# Editing a minibinder against a bacterial histidine kinase

The starting design was an 89-residue helical minibinder, modelled against a bacterial histidine kinase sequence that may represent a single domain.

Target: MLSQDDQRRMAQALIHTASDGIVYSDDQGVIRFWNEGAERIFGFTAAEALGKSLDLIIPERQRAIHWEGYARVMATGKSRYEKGALLSVPALHKDGRRISVEFTIVPIHDDQGAMMGMASVMRDVTARFEELKALRKQLAGR

Starting design: GYEELKEELKEIIERYFPDADEKLLDYMLYLAMSFFKDGDLDVDDMRASFIYALYVFGDDDITAGTKERAFRLAEEVIEEMKEYLEEQQ

The two are predicted to dock like this:
């Protein structure tokens, strides 16, 4: 059985060094944690991302619907993403290019049960998404 | 004109998702019109955006059938946009 100190060490190692992007945003959608995976996926360093809005990585077209969903999760404490359904959505790299990101979110509550924000686990699926698009064109073209 | 296209796209969306409430319908129409405004006729990006709206505001689970309906919707929306653009010439 792991001690509480060992559990804490394991958790910190996982969130900092995971190949997946791990991002925490507060109740206003401000980025408060940005791991090495997020730096690789999006191109922004933690120093560049911390304190910024999630708009940093959200294409303009998607911002309104993203913020409506964010407000809903903050109000209810629940997310449909927790059912294991993964979304592949467009996102922005620092250099301006579009990437495709697959993610899940975890609502975070304080000791009183109030919503504090959301942790997101993210994966760059741009290559897979482009491969699926190419296959779909082949099948449509016959 | 522009308002005629918007009405046509709304009717198309309603055919594919007849149980969508007004808020979901309005967001899906907003997305379609945003693609049109940008000249963006990429069917796969449009279907991804529709699926995202369904995740945020829909009541039903997103199944393979839901994804297929979103794809067919995006195809028909793009075809309607193309027809509108050709008629403007």
């Amino acid at each position: 059985m792991l001690s509480q100190d060992d559990q804490r060490r394991m958790a910190q190692a996982l969130i900092h060094t995971a190949s997946d992007g791990i991002v925490y945003s507060d109740d206003q959608g401000v980025i408060r944690f940005w791991n090495e995976g997020a730096e690789r996926i999006f191109g922004f360093t933690a120093a560049e991302a911390l304190g910024k809005s999630l708009d940093l990585i959200i294409p303009e077209r998607q911002r309104a619907i993203h913020w409506e969903g964010y407000a809903r999760v903050m109000a209810t404490g629940k997310s449909r993403y927790e059912k294991g359904a993964l979304l592949s959505v467009p996102a922005l790299h620092k250099d301006g290019r579009r990437i495709s990101v697959e993610f899940t979110i975890v609502p975070i509550h304080d000791d009183q049960g109030a919503m504090m924000g959301m942790a997101s686990v993210m994966r760059d699926v741009t290559a897979r998404f482009e491969e699926l698009k190419a296959l779909r064109k082949q099948l449509a073209g016959r | 004109g522009y308002e005629e296209l918007k009405e046509e796209l709304k009717e198309i969306i309603e055919r594919y998702f007849p149980d969508a409430d007004e808020k979901l319908l309005d967001y899906m129409l907003y997305l379609a019109m945003s693609f049109f405004k940008d000249g963006d006729l990429d069917v796969d990006d449009m279907r991804a955006s529709f699926i995202y709206a369904l995740y945020v505001f829909g009541d039903d689970d997103i199944t393979a059938g839901t994804k297929e309906r979103a794809f067919r919707l995006a195809e028909e929306v793009i075809e309607e946009m193309k027809e509108y653009l050709e008629e403007q010439q």

The binder sat mainly on its second and third helices. Helix 2 ran along the target helix bearing R61, I65 and E68, while helix 3 also reached target R80, L87, R98, K133 and R136. All structures and binding outcomes here came from computation, not measurement. Each mutant was built on and compared with the baseline, meaning the best design so far.

## 1. F35L

Binder F35, in helix 2, rested against target R61. With F35L, predicted binding went down, and the mutant could not be placed reliably on the target. Leucine is hydrophobic too, but may have been a poor substitute for a flat ring beside arginine. The edit was dropped.

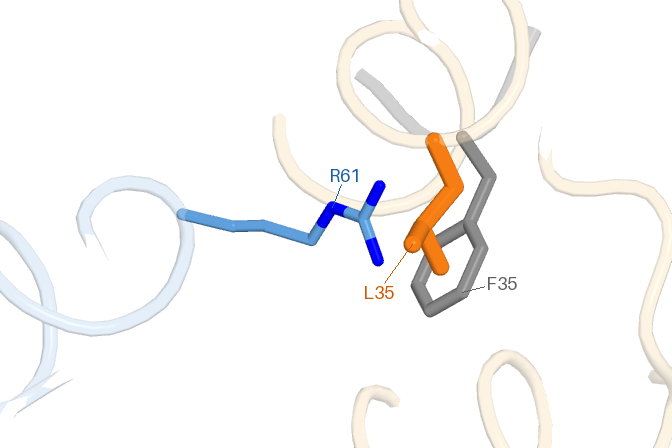
F35L overlaid on the earlier pose beside target R61, with the old side chain gray, the new one orange and target residues blue, as in all close-ups. Here and below, any dashes link polar atoms that lie close in one sampled model; some don't hold up in repeat predictions, and the text doesn't count them.

## 2. D45N

Binder D45, in helix 3, formed a salt bridge with target R98. In the D45N mutant, the modelled interaction was weakened, and no dependable pose emerged. Asparagine has aspartate's shape without its charge, so this baseline may have needed an acid near R98. D45 stayed.

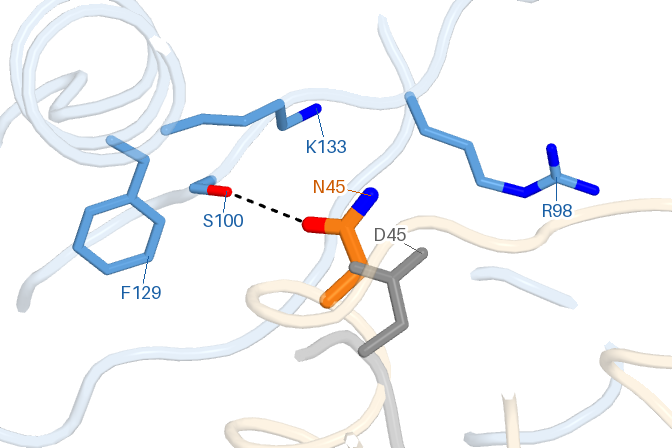
D45N with target R98, S100, F129 and K133.

## 3. Y55F

Binder Y55, in helix 3, lay against target Y81 and L87 and made a backbone hydrogen bond to R80. The Y55F mutant was predicted to bind on par with the baseline, which was retained.

F55 kept the backbone bond and touched target G69, V73, R80 and Y81. Elsewhere, binder D40, D45 and R47 gained contacts, while F57 lost its packing on target I65. The hydroxyl seemed dispensable with the ring still present.

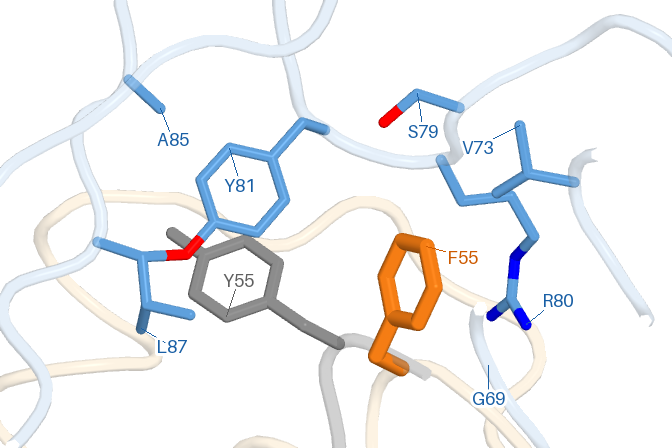
Y55F among target G69, V73, R80, Y81 and L87.

## 4. F35R

F35R replaced the helix 2 ring that leaned on target R61 with arginine. In the model, the binder appeared to hold the target far less tightly, and its placement was uncertain. A positive charge beside R61 probably added repulsion to the loss of aromatic packing. F35 was kept.

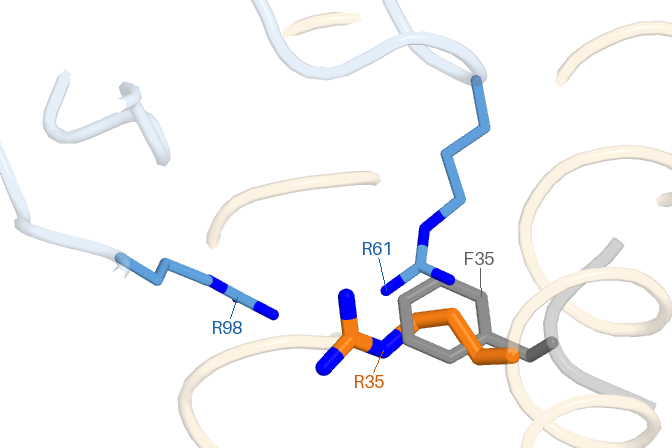
F35R with target R61 and R98.

## 5. I51V

Binder I51, in helix 3, touched L87 in a target loop. I51V was expected to leave the complex about as stable as before, and the baseline stood. The shorter valine made no consistent target contact, and binder F71 lost its packing against target R136. Neither contact seemed to contribute much.

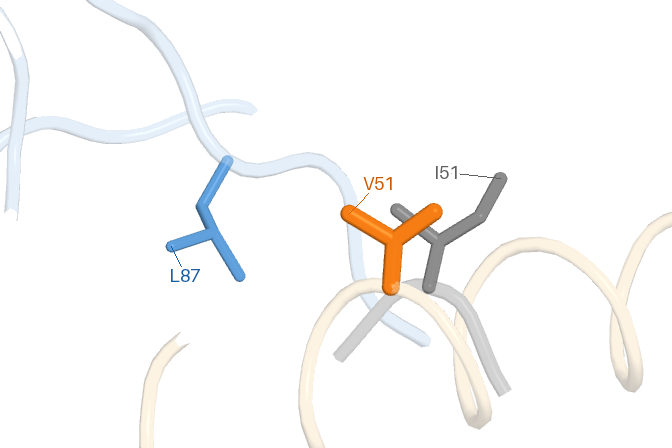
I51V beside target L87.

## 6. D38Y

Binder D38, in helix 2, was salt-bridged to target R61. Per the model, D38Y probably impaired recognition severely, and it was discarded. There was no trustworthy pose to inspect, but tyrosine removed the charge and may also have crowded the site.

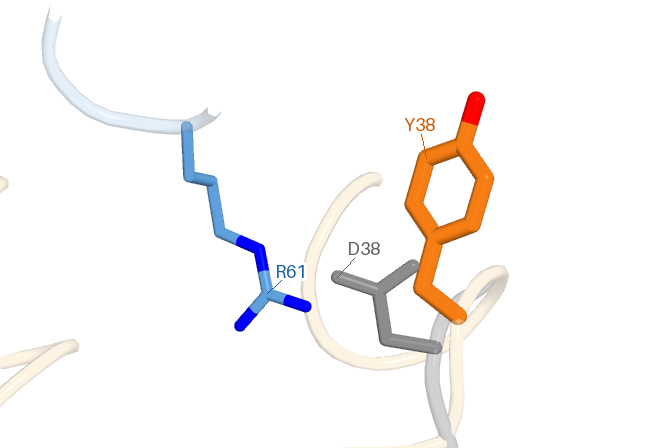
D38Y beside target R61.

## 7. R47K

Binder R47, in helix 3, sat near another positive residue, target R136. With R47K, computed binding stayed roughly where it was, so the baseline did not change. K47 remained close to R136, and binder Y27 gained a hydrogen bond to the backbone of target R61. Exchanging one positive side chain for another presumably left any repulsion in place.

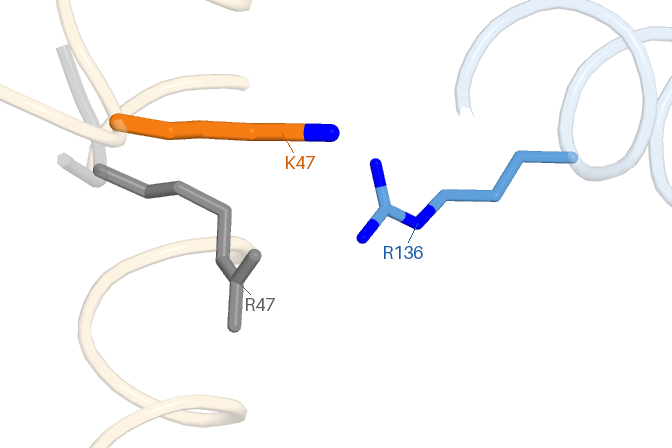
R47K beside target R136.

## 8. D38N

D38N turned the helix 2 acid paired with target R61 into a neutral amide. In this mutant, the predicted interaction was weakened and the pose was uncertain, so D38 remained. Because asparagine adds almost no bulk, the two edits at this position together suggested that the negative charge itself mattered.

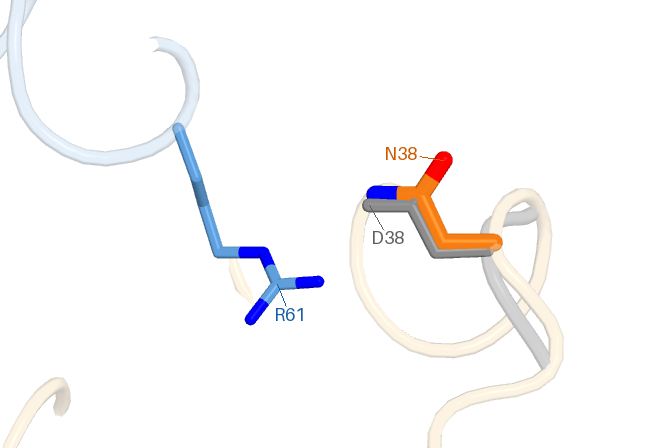
D38N overlaid on the earlier pose, beside target R61.

## 9. F35E

F35E put an acid where the binder's phenylalanine had packed against target R61. The mutant was predicted to show weaker binding than the baseline and was set aside. No convincing pose was found. Glutamate can pair with arginine, yet it fell short as leucine and arginine had, suggesting that this position called for the aromatic ring.

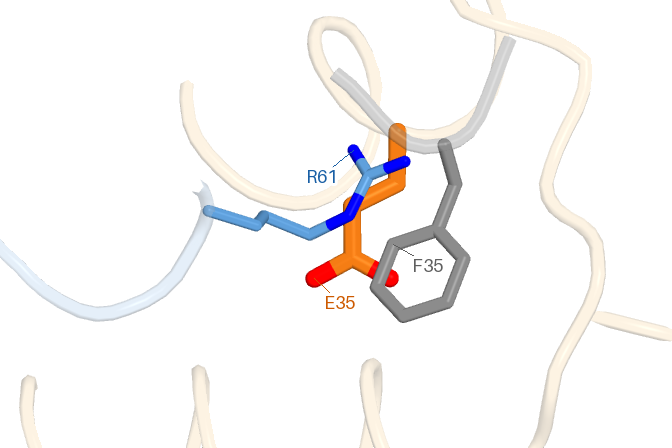
F35E beside target R61.

## 10. S49D

Binder S49, in helix 3, was hydrogen-bonded to target Q62. With S49D, the binder appeared in the model to grip the target more tightly, and this mutant became the baseline.

D49 kept the bond to Q62 and added a salt bridge to target R98, against which binder D45 now also packed. The likely benefit was gaining a charge pair without giving up an existing polar contact.

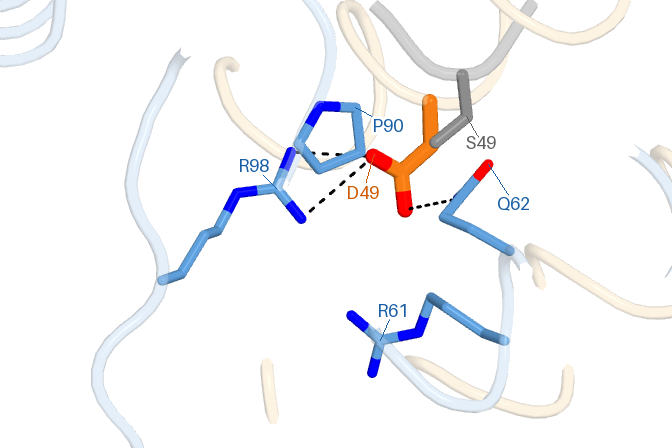
S49D among target R61, Q62, P90 and R98.

## 11. D45N/A53T

Both edits lay in helix 3. Binder D45 now had salt bridges to target R98 and K133, plus packing and a backbone hydrogen bond with R98. Binder A53 only grazed target I65. D45N/A53T was expected to strengthen the complex, and both edits were carried forward.

N45 lost the salt bridges but kept the other R98 contacts and added a hydrogen bond to it, while the larger T53 packed against I65. D45N alone had lowered predicted binding earlier, so perhaps binder D49 now supplied the charge that R98 needed. Alternatively, T53 may have outweighed a continuing cost, since the two edits were not separated on this baseline.

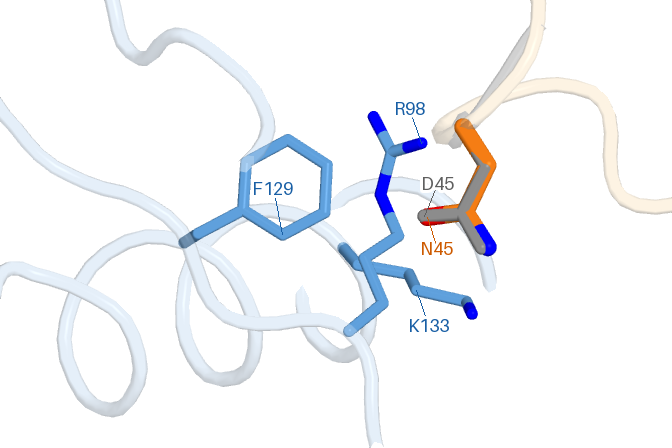
D45N with target R98, F129 and K133.

## 12. D44L

Binder D44, in helix 3, lay against target K133 and R136 and formed a salt bridge with the latter. According to the model, D44L probably impaired recognition, and it was not kept.

Leucine touched target F129, L132, K133 and R136 but could not form the bridge. Broader hydrophobic contact apparently did not repay the loss of an acid beside two basic residues.

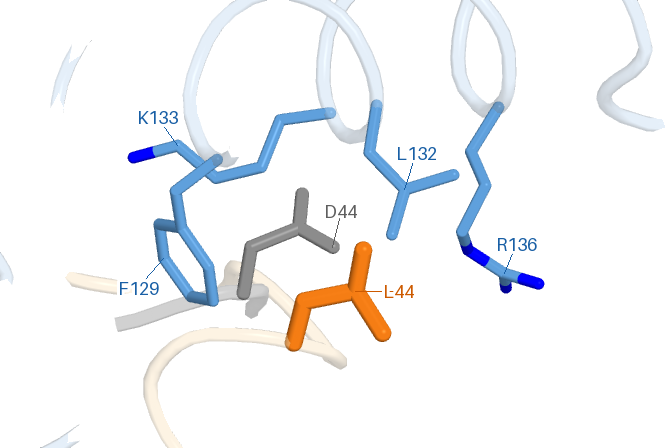
D44L among target F129, L132, K133 and R136.

## 13. Y27H

Binder Y27, in helix 2, rested on target A64 and I65 in this baseline. With Y27H, predicted binding held about steady, and Y27 stayed. Histidine covered the same residues, although binder L31 lost its packing on target I65. A smaller ring seemed sufficient for this patch.

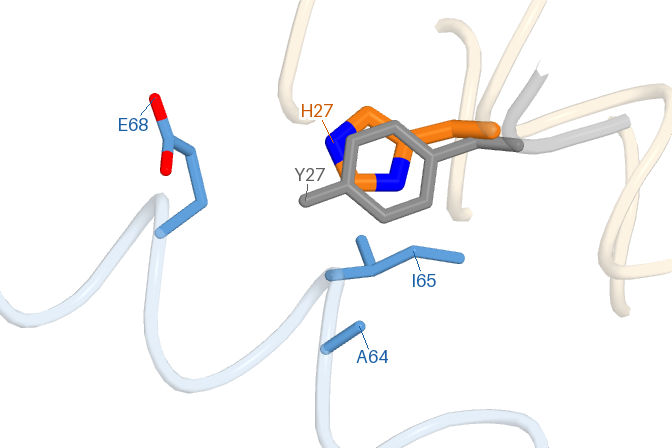
Y27H with target A64, I65 and E68.

## 14. L31V/D49N

Binder L31, in helix 2, packed against target R61 and I65. Binder D49 was hydrogen-bonded to target Q62 and by now formed salt bridges with both R61 and R98. In the L31V/D49N mutant, the computed interaction was greatly weakened, and the pair was rejected.

V31 merely brushed target I65, and N49 hardly reached target R61, Q62 and P90. Binder S34 and N45 also lost contacts, while Y52 shifted from target Q62 to H66. Losing the acid between two arginines was a plausible cause, but the shorter side chain at binder position 31 may have shared the blame.

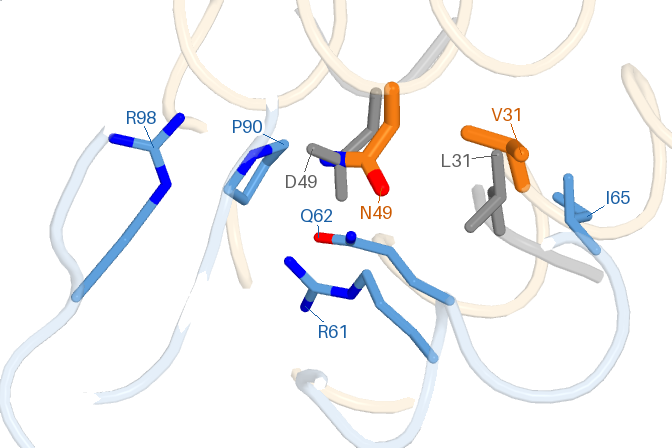
L31V/D49N among target R61, Q62, I65, P90 and R98.

## 15. F57M

Binder F57, in helix 3, contacted target I65 and E68. The F57M mutant was predicted to bind more strongly than the baseline and took its place.

M57 packed only against E68, and binder L31 lost its packing on target I65, so the contacts did not explain the gain. Flexible methionine may simply have fitted more easily than a rigid ring.

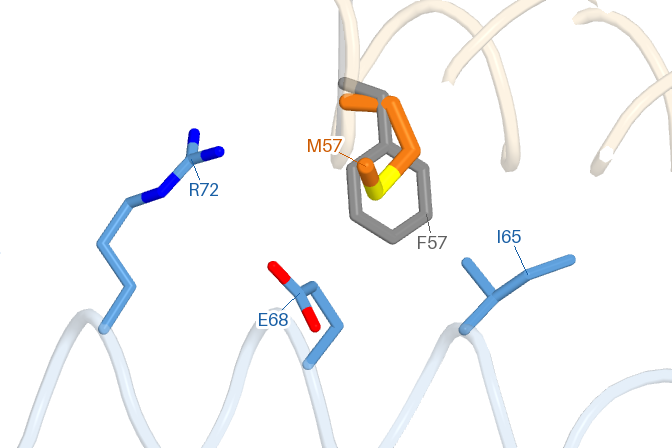
F57M with target I65, E68 and R72.

## 16. K23D/Y27F

In helix 2, binder K23 formed a salt bridge with target E68, and binder Y27 covered target A64 and I65. With K23D/Y27F, the modelled binder appeared to hold on less tightly, and neither edit was adopted.

D23 had no lasting target contact, whereas F27 preserved the ring's packing. Since position 27 had also tolerated histidine, the lost salt bridge was the likelier cause, though neither edit was tested alone.

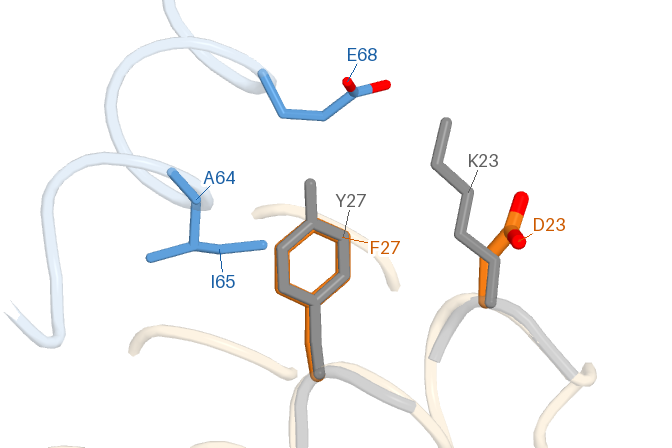
K23D/Y27F with target A64, I65 and E68.

## 17. K23E/Y52N

Binder K23 paired with target E68, while binder Y52, in helix 3, lay across target Q62, V89 and P90. K23E/Y52N was expected to weaken the complex, so the baseline stood.

E23 placed a negative charge near E68. N52 hydrogen-bonded to target Q62 and Y81 but retained packing only with V89. Binder R47 also came close to the like-charged target R136, on which binder D44 no longer packed. Repulsion and the missing ring could each have contributed.

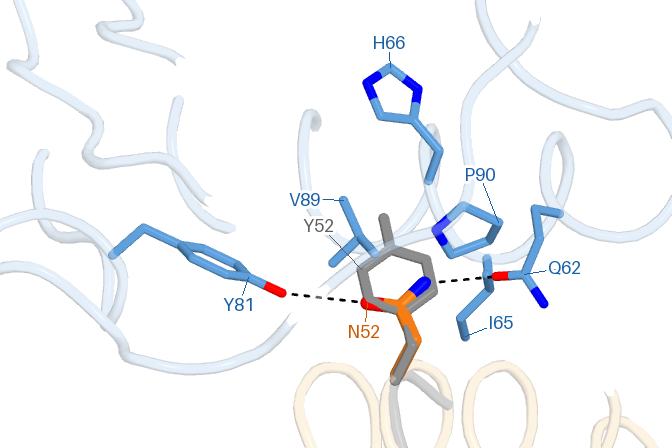
Y52N among target Q62, I65, H66, Y81, V89 and P90.

## The final design and the target's preferences

The best design was mutant 15, which carried D45N/S49D/A53T/F57M relative to the start. It was predicted to bind far better than the starting design, with a confidently modelled interface.

Final design: GYEELKEELKEIIERYFPDADEKLLDYMLYLAMSFFKDGDLDVDNMRADFIYTLYVMGDDDITAGTKERAFRLAEEVIEEMKEYLEEQQ

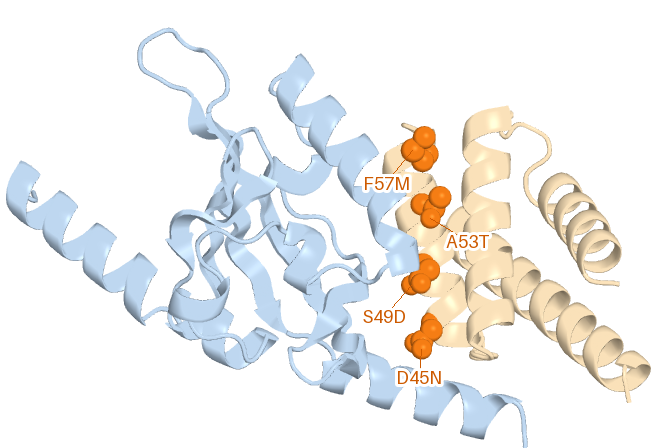
The whole final complex, with the target pale blue, the binder pale orange and side chains that differ from the start as orange spheres.

The predictions favored a binder that met the target's arginines with well-placed acids: binder D38 at target R61, D49 at R98 and Q62, and D44 at R136. They also favored the ring of binder F35 against target R61 and, less certainly, a positive residue at binder position 23 facing target E68. Along binder helix 3, they preferred methionine to phenylalanine at 57 and, with D49 present, the combination of an amide at 45 and threonine at 53. The ring at 52 may have mattered too, although it was changed only in a pair.

Binder positions 27, 47, 51 and 55 tolerated the modest substitutions tried singly. The predictions disfavored replacing F35 with an aliphatic or charged residue, removing the acid at 38, leaving target R98 without an acidic partner, and trading the salt bridge of binder D44 for more hydrophobic contact.